Reshaping a minibinder for a DUF4145 protein

The target is a DUF4145 domain-containing protein from Mycobacteriales, or possibly one domain of it. The binding site is mostly helical, with greasy side chains alongside charged and polar ones.

Target sequence: MNVSAPVFLHFAQQILDGSVQVEHSQTARAAAFLARQALEELVDERCAQIGPNLDRATMTSKLIILRVLGDEPDAEAAASAWHGLSHACHHHAYELAPTAEEVRHLCRQVAGLLG

The starting binder has 73 residues and three helices: MSKKKKEPTEQELIKKAFNSPSEKEIKKRIFKSLDRSYEEDGLSEEDYESMKKALVKVMNAVAEEQIELEKKK

Structure prediction before any mutation:
Amino acid sequence: MNVSAPVFLHFAQQILDGSVQVEHSQTARAAAFLARQALEELVDERCAQIGPNLDRATMTSKLIILRVLGDEPDAEAAASAWHGLSHACHHHAYELAPTAEEVRHLCRQVAGLLG
Amino acid sequence: MSKKKKEPTEQELIKKAFNSPSEKEIKKRIFKSLDRSYEEDGLSEEDYESMKKALVKVMNAVAEEQIELEKKK
């Protein structure tokens, strides 16, 4: 049972809401990083429920397996969130930064997978 | 003051604390993932250090919530 994902999402939302103060330039990245970690753990949990041992698989492979063998709407939501969160995490100072609202949307997509 | 938000109840906070990994495990997972991002995603050293500082603040907040839950006993 994955128990850390709700903690990661909780603090991602607190960063975006200003309740946990981080350097302004890293607000969106830190929140996206935490949400991405939550997403990875949620996808791992769902893949484990399907049965294959995927300890060494990439996230891309896990998402394909979830889409093919698991719940397709959840897999589509997870894939969409993964791409957006990965972009937010890879952002450099000279690139277009994701907005806090974009990251909030991605956090909500990940939170939908908790249930 | 906002009253429209559904704040976690004390019972929900206690359940999260007891169902969550320990602070040490949470820290380990977060910083392992940051190191992977540095190695795989080409995160600059400057961004790595800045993110590390941000994640320390998150870990302090996690510890503060654990202390609050203990005070309610």

Its second and third helices cover target Phe8, Phe11, Phe33 and Leu34, with salt bridges to target Arg29, Arg36, Glu40 and Glu41. Every structure and shift in binding here is computed, not measured. Each round alters binder residues in the best design so far, called the reference.

Round 1. Does leucine in place of Glu65 undermine what the starting design does well?

Result: No, it is predicted to build on it, and becomes the reference. In the third helix, Glu65 hydrogen-bonds to target His10 and lies against target Phe11. Leucine gives up the bond but keeps the ring contact, probably a better setting for a hydrocarbon than for a charge.

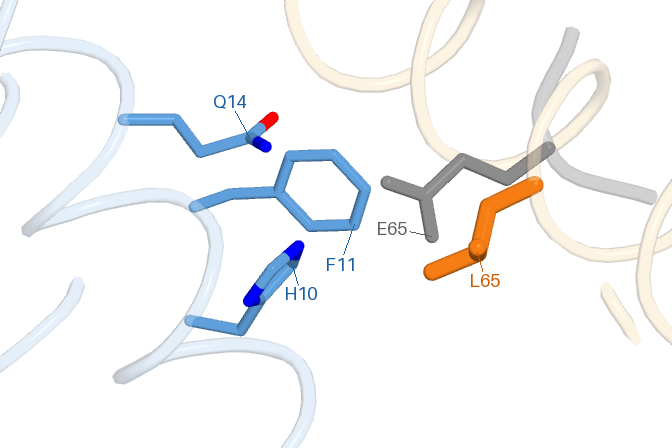
Leucine replaces Glu65 near target His10, Phe11 and Gln14, with the old side chain gray, the new one orange and target residues blue. Throughout, dashed lines are the polar contacts of just the one model drawn; the discussion ignores those that don't recur across predictions.

Round 2. What do glutamate in place of Asp47 and lysine in place of Met51 do to affinity?

Result: Predicted affinity falls sharply, and the binder cannot be reliably placed. Asp47 pairs with target Arg29, while Met51 nestles against target Arg29, Ala30 and Phe33. Lysine may put a positive charge somewhere greasy and already positive, though either change could be responsible.

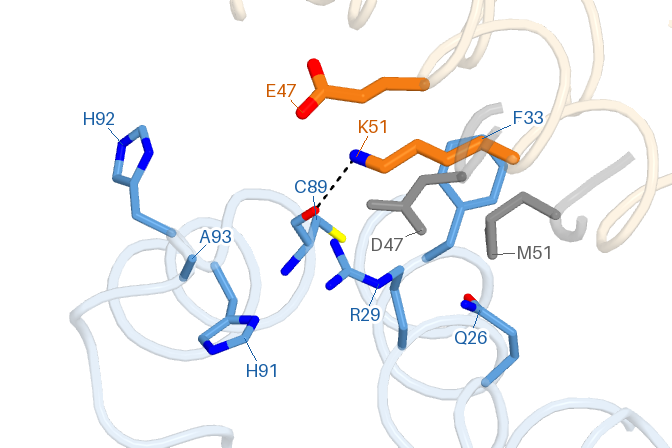
Lysine replaces Met51 and glutamate replaces Asp47, with target Gln26, Arg29 and Phe33.

Round 3. How do glycine in place of Ser33 and lysine in place of Ser50 affect the bound state?

Result: The modelled complex is stabilised, and both changes join the reference. Glycine, in the second helix, loses serine's hydrogen bond to target Gln37. Lys50 turns a hydrogen bond with target Glu23 into a salt bridge and still rests on target Gln26. That charge pairing is a plausible, unproven source of the gain.

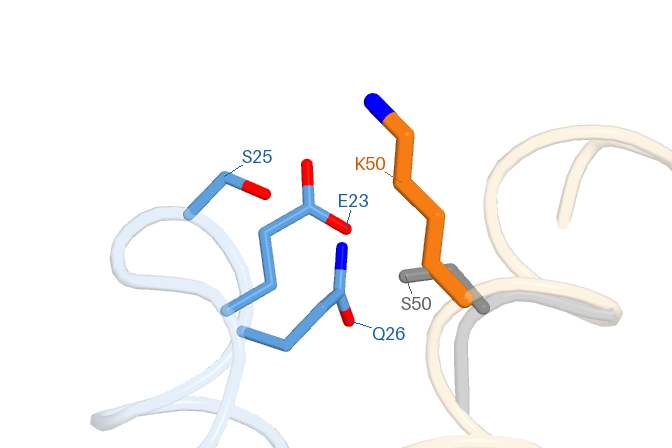
Lysine replaces Ser50 near target Glu23, Ser25 and Gln26.

Round 4. Do glutamate in place of Gly33, asparagine in place of Asp41 and isoleucine in place of Leu55 undermine the reference?

Result: Yes, severely in the prediction, which finds no dependable binding position. Asparagine lacks the charge that pairs Asp41 with target Arg36. Glutamate may crowd target Phe33, and isoleucine reshapes a side chain touching target Phe33 and Leu34.

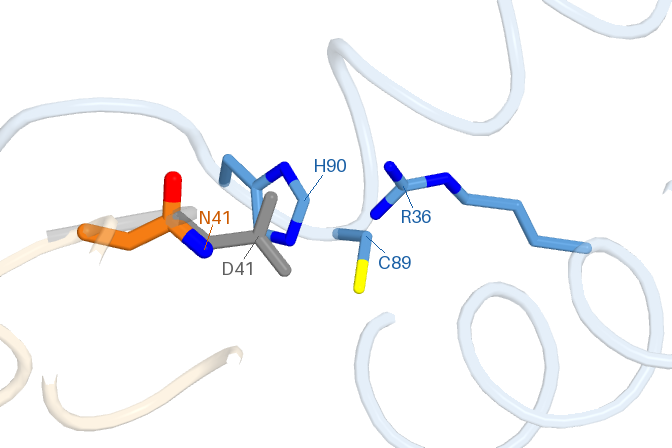
Asparagine replaces Asp41 near target Arg36, Cys89 and His90.

Round 5. What happens to affinity with tyrosine in place of Leu34 and isoleucine in place of Ala61?

Result: Computed affinity drops steeply. Tyrosine meets target Phe33 more fully, and isoleucine adds target Val20 to alanine's contact with target Phe11. Yet binder Ile14, Phe18 and Ile26 lose their hold on target His10 or Val7, so the added bulk may be levering other parts away.

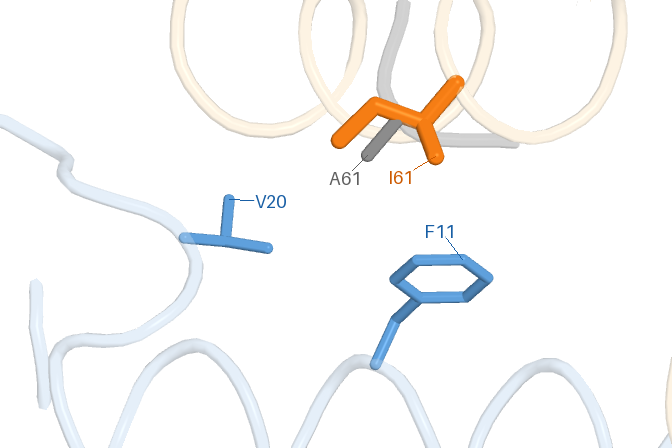
Isoleucine replaces Ala61 near target Phe11 and Val20.

Round 6. How does the bound state respond to serine in place of Ile30 and valine in place of Asp47?

Result: It is strongly destabilised in the model. Ile30 spans target Phe8 and Leu34, whereas serine reaches only Phe8. Valine touches target Arg29 but cannot form aspartate's salt bridge. Both losses probably matter.

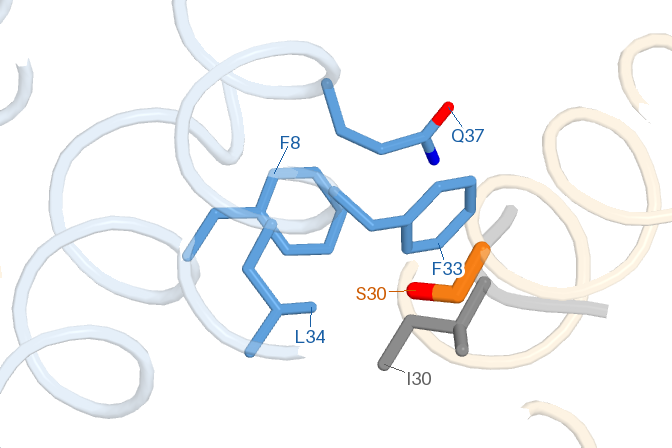
Serine replaces Ile30 near target Phe8, Phe33 and Leu34.

Round 7. Do asparagine in place of Asp47, glutamate in place of Lys50 and serine in place of Val58 undermine the reference?

Result: Yes, predicted binding is far weaker, with no trustworthy arrangement. The changes remove the charge facing target Arg29, set an acid opposite target Glu23, and put a hydroxyl where valine meets target Phe11, Ile15 and Leu34. Any of these could hurt.

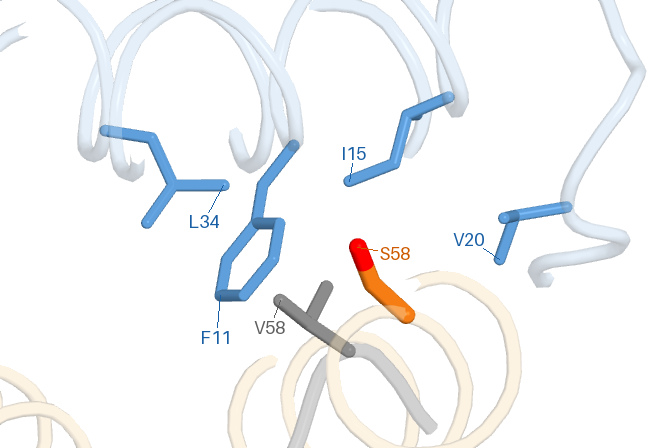
Serine replaces Val58 near target Phe11, Ile15 and Leu34.

Round 8. What do glycine in place of Ser20 and glutamate in place of Asp41 do to affinity?

Result: They lower predicted affinity. Glycine loses a faint contact with the start of the target chain. Glutamate keeps the salt bridge to target Arg36 and still engages target His90, but leaves target Cys89. The longer acid may fit less neatly, or glycine may loosen the first helix.

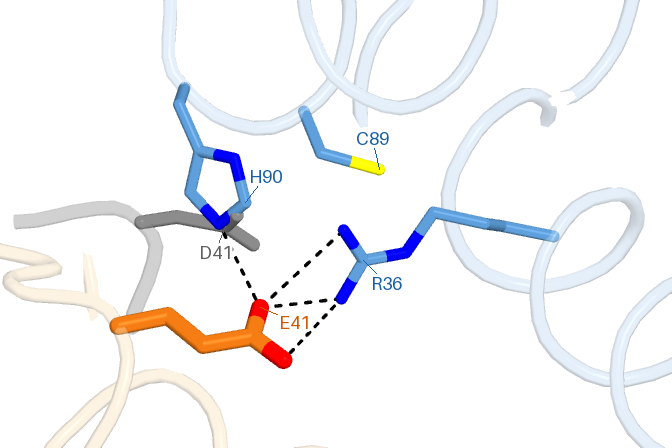
Glutamate replaces Asp41 near target Arg36, Cys89 and His90.

Round 9. What is the impact on the bound state of valine in place of Ile14, methionine in place of Phe18 and glutamine in place of Leu43?

Result: The computed complex is destabilised. The first-helix positions 14 and 18 let go of target His10 and Val7. In the loop, Leu43 leans on target Arg29, while glutamine only grazes target Cys89. New contacts elsewhere apparently fail to compensate.

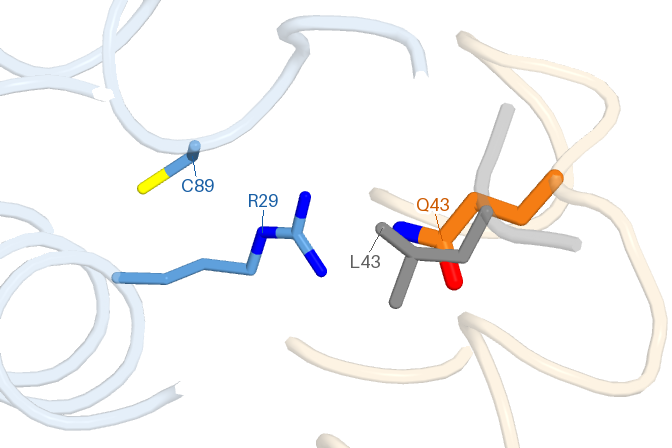
Glutamine replaces Leu43 near target Arg29 and Cys89.

Round 10. Do arginine in place of Glu10, leucine in place of Arg29 and arginine in place of Lys50 undermine the reference?

Result: Yes, according to the prediction. Position 50 keeps its salt bridge, but position 10 loses its hydrogen bond to target His10. Leu29 gains target Phe8 while surrendering hydrogen bonds to target Asn2 and Ser4 and a salt bridge to target Glu41, likely a poor exchange.

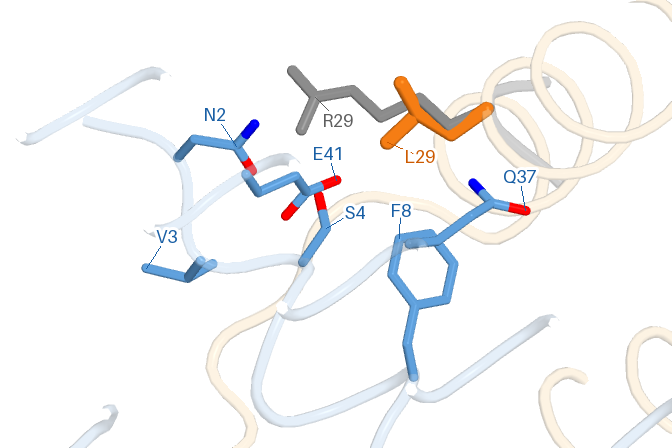
Leucine replaces binder Arg29 near target Asn2, Ser4, Phe8 and Glu41.

Round 11. What do lysine in place of Glu7, leucine in place of Ile30 and methionine in place of Glu40 do to affinity?

Result: They raise predicted affinity, and all are carried forward. Position 7 stays clear of the target, and Leu30 covers target Phe8 and Leu34 as isoleucine does. Position 40, previously unengaged, now makes a backbone hydrogen bond with target His90. The contacts do not single out a cause.

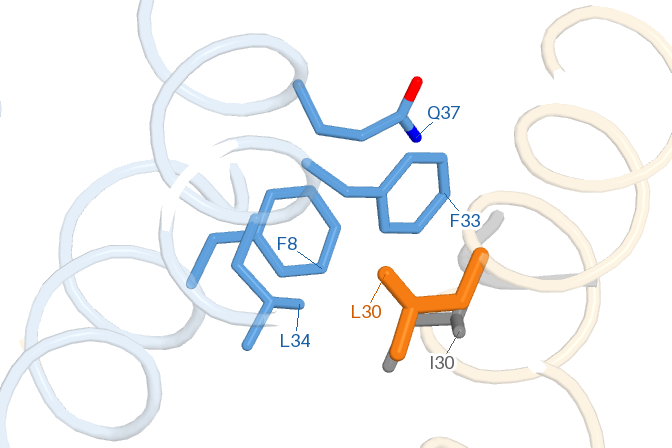
Leucine replaces Ile30 near target Phe8, Phe33 and Leu34.

Round 12. How do glutamate in place of Phe18, tryptophan in place of Asp47 and leucine in place of Val62 affect the bound state?

Result: The modelled complex is destabilised. Position 18 is off the target before and after, and position 62 stays on target Phe11. Tryptophan reaches target Cys89 and His90 but abandons aspartate's bonds to target Gln26 and Arg29, the likeliest cost.

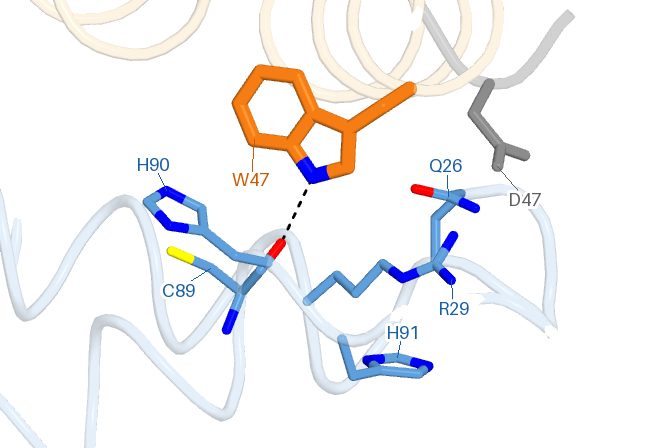
Tryptophan replaces Asp47 near target Gln26, Arg29, Cys89 and His90.

Round 13. Do isoleucine in place of Leu43 and phenylalanine in place of Val58 undermine the reference?

Result: Yes, by a large predicted margin. Isoleucine only brushes target Arg29, which leucine rests against. Phe58 extends beyond target Phe11 to Val7, Phe8 and Leu34, but binder Leu30 loses target Leu34. The ring may be crowding its neighbour out.

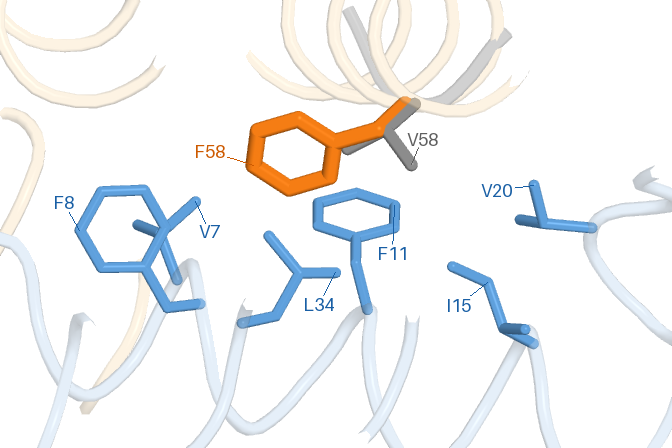
Phenylalanine replaces Val58 near target Val7, Phe8, Phe11 and Leu34.

Round 14. What happens to affinity with alanine in place of Glu12, tyrosine in place of Phe18 and glutamate in place of Asp41?

Result: Computed affinity falls. Positions 12 and 18 have no lasting contact either way. Glutamate again keeps target Arg36 and His90 while losing target Cys89, adding to the suspicion that length matters here.

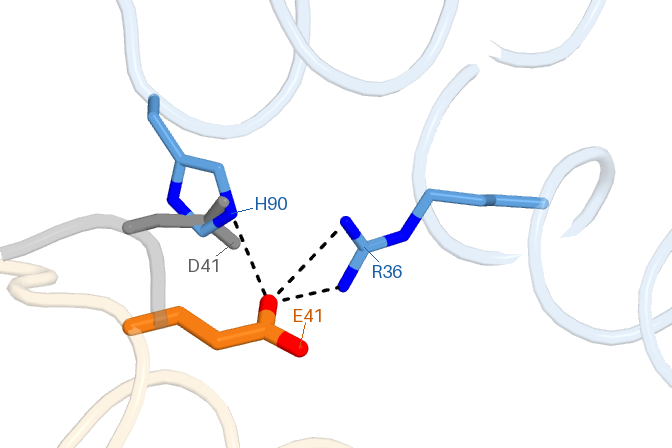
Glutamate replaces Asp41 near target Arg36 and His90, with the old binder laid onto the new pose.

Round 15. How does the bound state respond to tyrosine in place of Leu30, glutamate in place of Asp41 and valine in place of Leu43?

Result: It is heavily destabilised in the model, leaving the binder's position uncertain. Tyrosine may be too large for leucine's spot against target Phe8 and Leu34. The other changes could disturb the contacts with target Arg36 and Arg29.

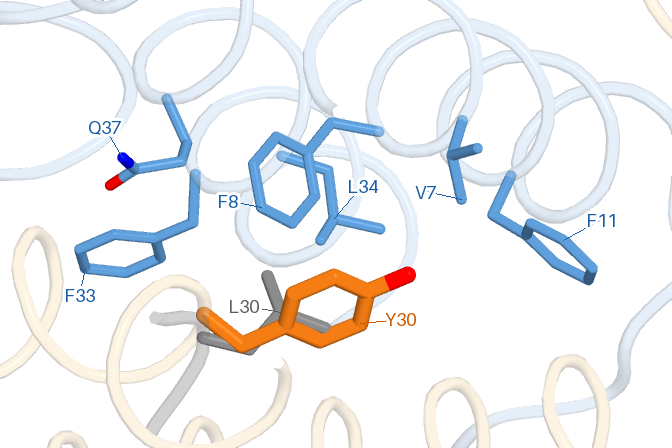
Tyrosine replaces Leu30 near target Phe8, Phe33 and Leu34.

Round 16. Does glutamine in place of Leu65 undermine the reference?

Result: Yes, predicted binding weakens. Glutamine leaves target Phe11 and only skims target His10 and Gln14. Like round 1, this is a lone change, and together they suggest that the ring prefers a nonpolar neighbour here.

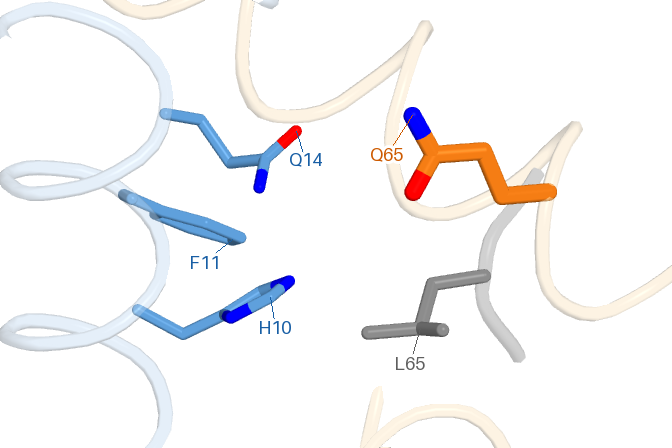
Glutamine replaces Leu65 near target His10, Phe11 and Gln14.

Round 17. What do methionine in place of Gln11, asparagine in place of Pro21 and lysine in place of Arg29 do to affinity?

Result: They raise predicted affinity, giving a new reference. Met11 gains a light touch on target His10. In the loop, proline merely rests on target Val3, whereas asparagine hydrogen-bonds to that residue's backbone and to target Ser4. Lys29 keeps arginine's bonds to target Ser4, Gln37 and Glu41, and adds target Phe8 and the backbone of target Asn2. A firmer grip on the start of the target chain may explain the gain.

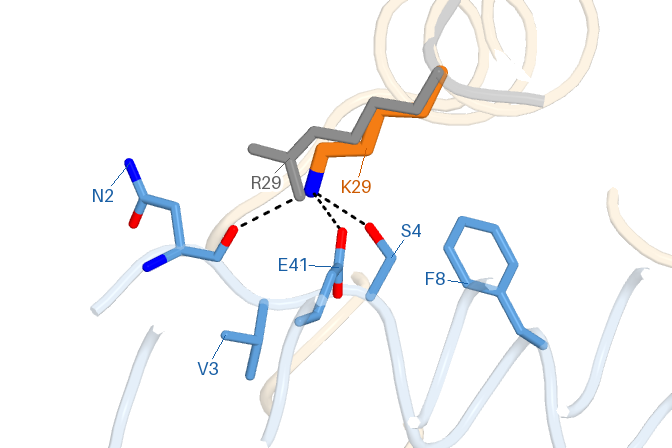
Lysine replaces binder Arg29 near target Asn2, Ser4, Phe8 and Glu41.

Round 18. What is the impact on the bound state of glutamate in place of Asp41, glutamate in place of Asp47 and leucine in place of Met51?

Result: The computed complex is destabilised. Both acids keep their salt bridges, but position 41 loses target Cys89, and positions 47 and 51 both lose target Gln26. Preserving charge and greasiness seems insufficient when the shapes differ.

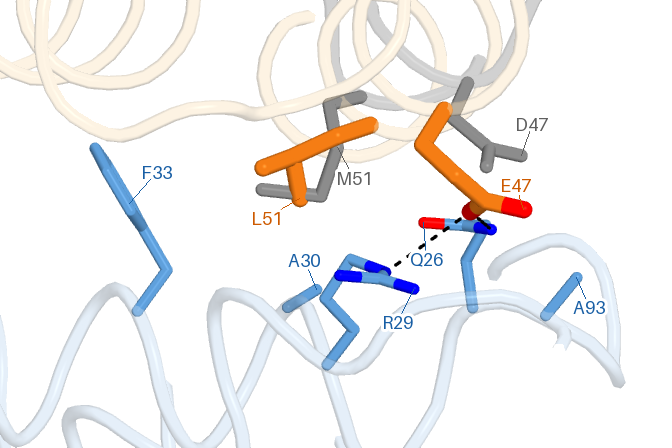
Leucine replaces Met51 and glutamate replaces Asp47, with target Gln26, Arg29, Ala30 and Phe33.

Round 19. Do glutamate in place of Ser20 and leucine in place of Ile26 undermine the reference?

Result: No, the variant keeps pace in the prediction, and the reference stays as it is. Position 20 adds a backbone hydrogen bond with target Asn2, and leucine sits more fully against target Phe8 than isoleucine, without any clear benefit.

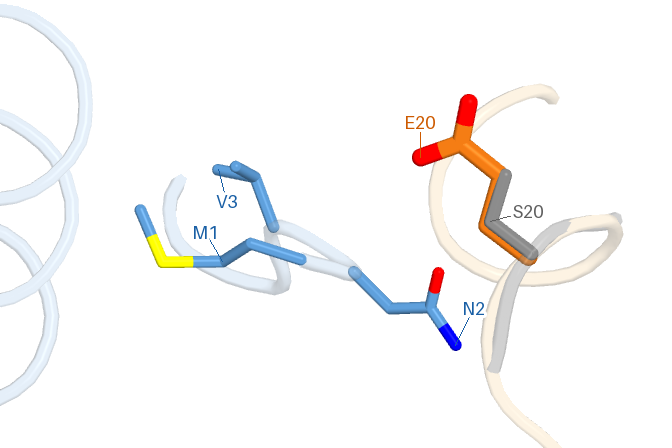
Glutamate replaces Ser20 near target Met1, Asn2 and Val3.

The best design overall comes from round 17 and also carries the changes from rounds 1, 3 and 11. It is predicted to bind far better than the start, with a confidently modelled interface.

Final sequence: MSKKKKKPTEMELIKKAFNSNSEKEIKKKLFKGLDRSYEMDGLSEEDYEKMKKALVKVMNAVAELQIELEKKK

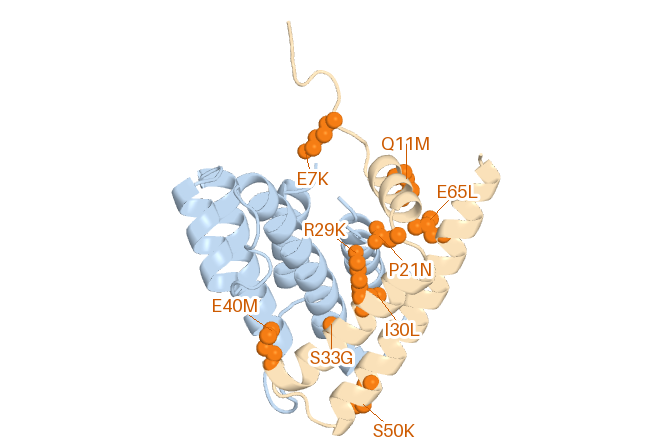
The whole final complex, with the target pale blue, the binder pale orange and side chains that differ from the start as orange spheres.

So what does this target want? The predictions favor modestly sized nonpolar side chains over its greasy surface: binder Leu30 against target Phe8 and Leu34, Met51 and Leu55 against target Phe33, and Val58, Ala61, Val62 and Leu65 around target Phe11. Only Leu65 is tested alone, so the other preferences are inferred from grouped changes.

Around that core, they favor matched charges: binder Asp41 and Asp47 facing target Arg36 and Arg29, and binder Lys29 and Lys50 facing target Glu41 and Glu23. Binder Asn21 supplies hydrogen bonds near the start of the target chain, and binder Leu43 supports target Arg29.

The predictions argue against aromatic bulk or serine at binder positions 30 and 58, a polar side chain at 65, and loss of the positive charge at 29. Every variant replacing Asp41 or Asp47 is predicted to do worse, even with glutamate, so keep those acids short.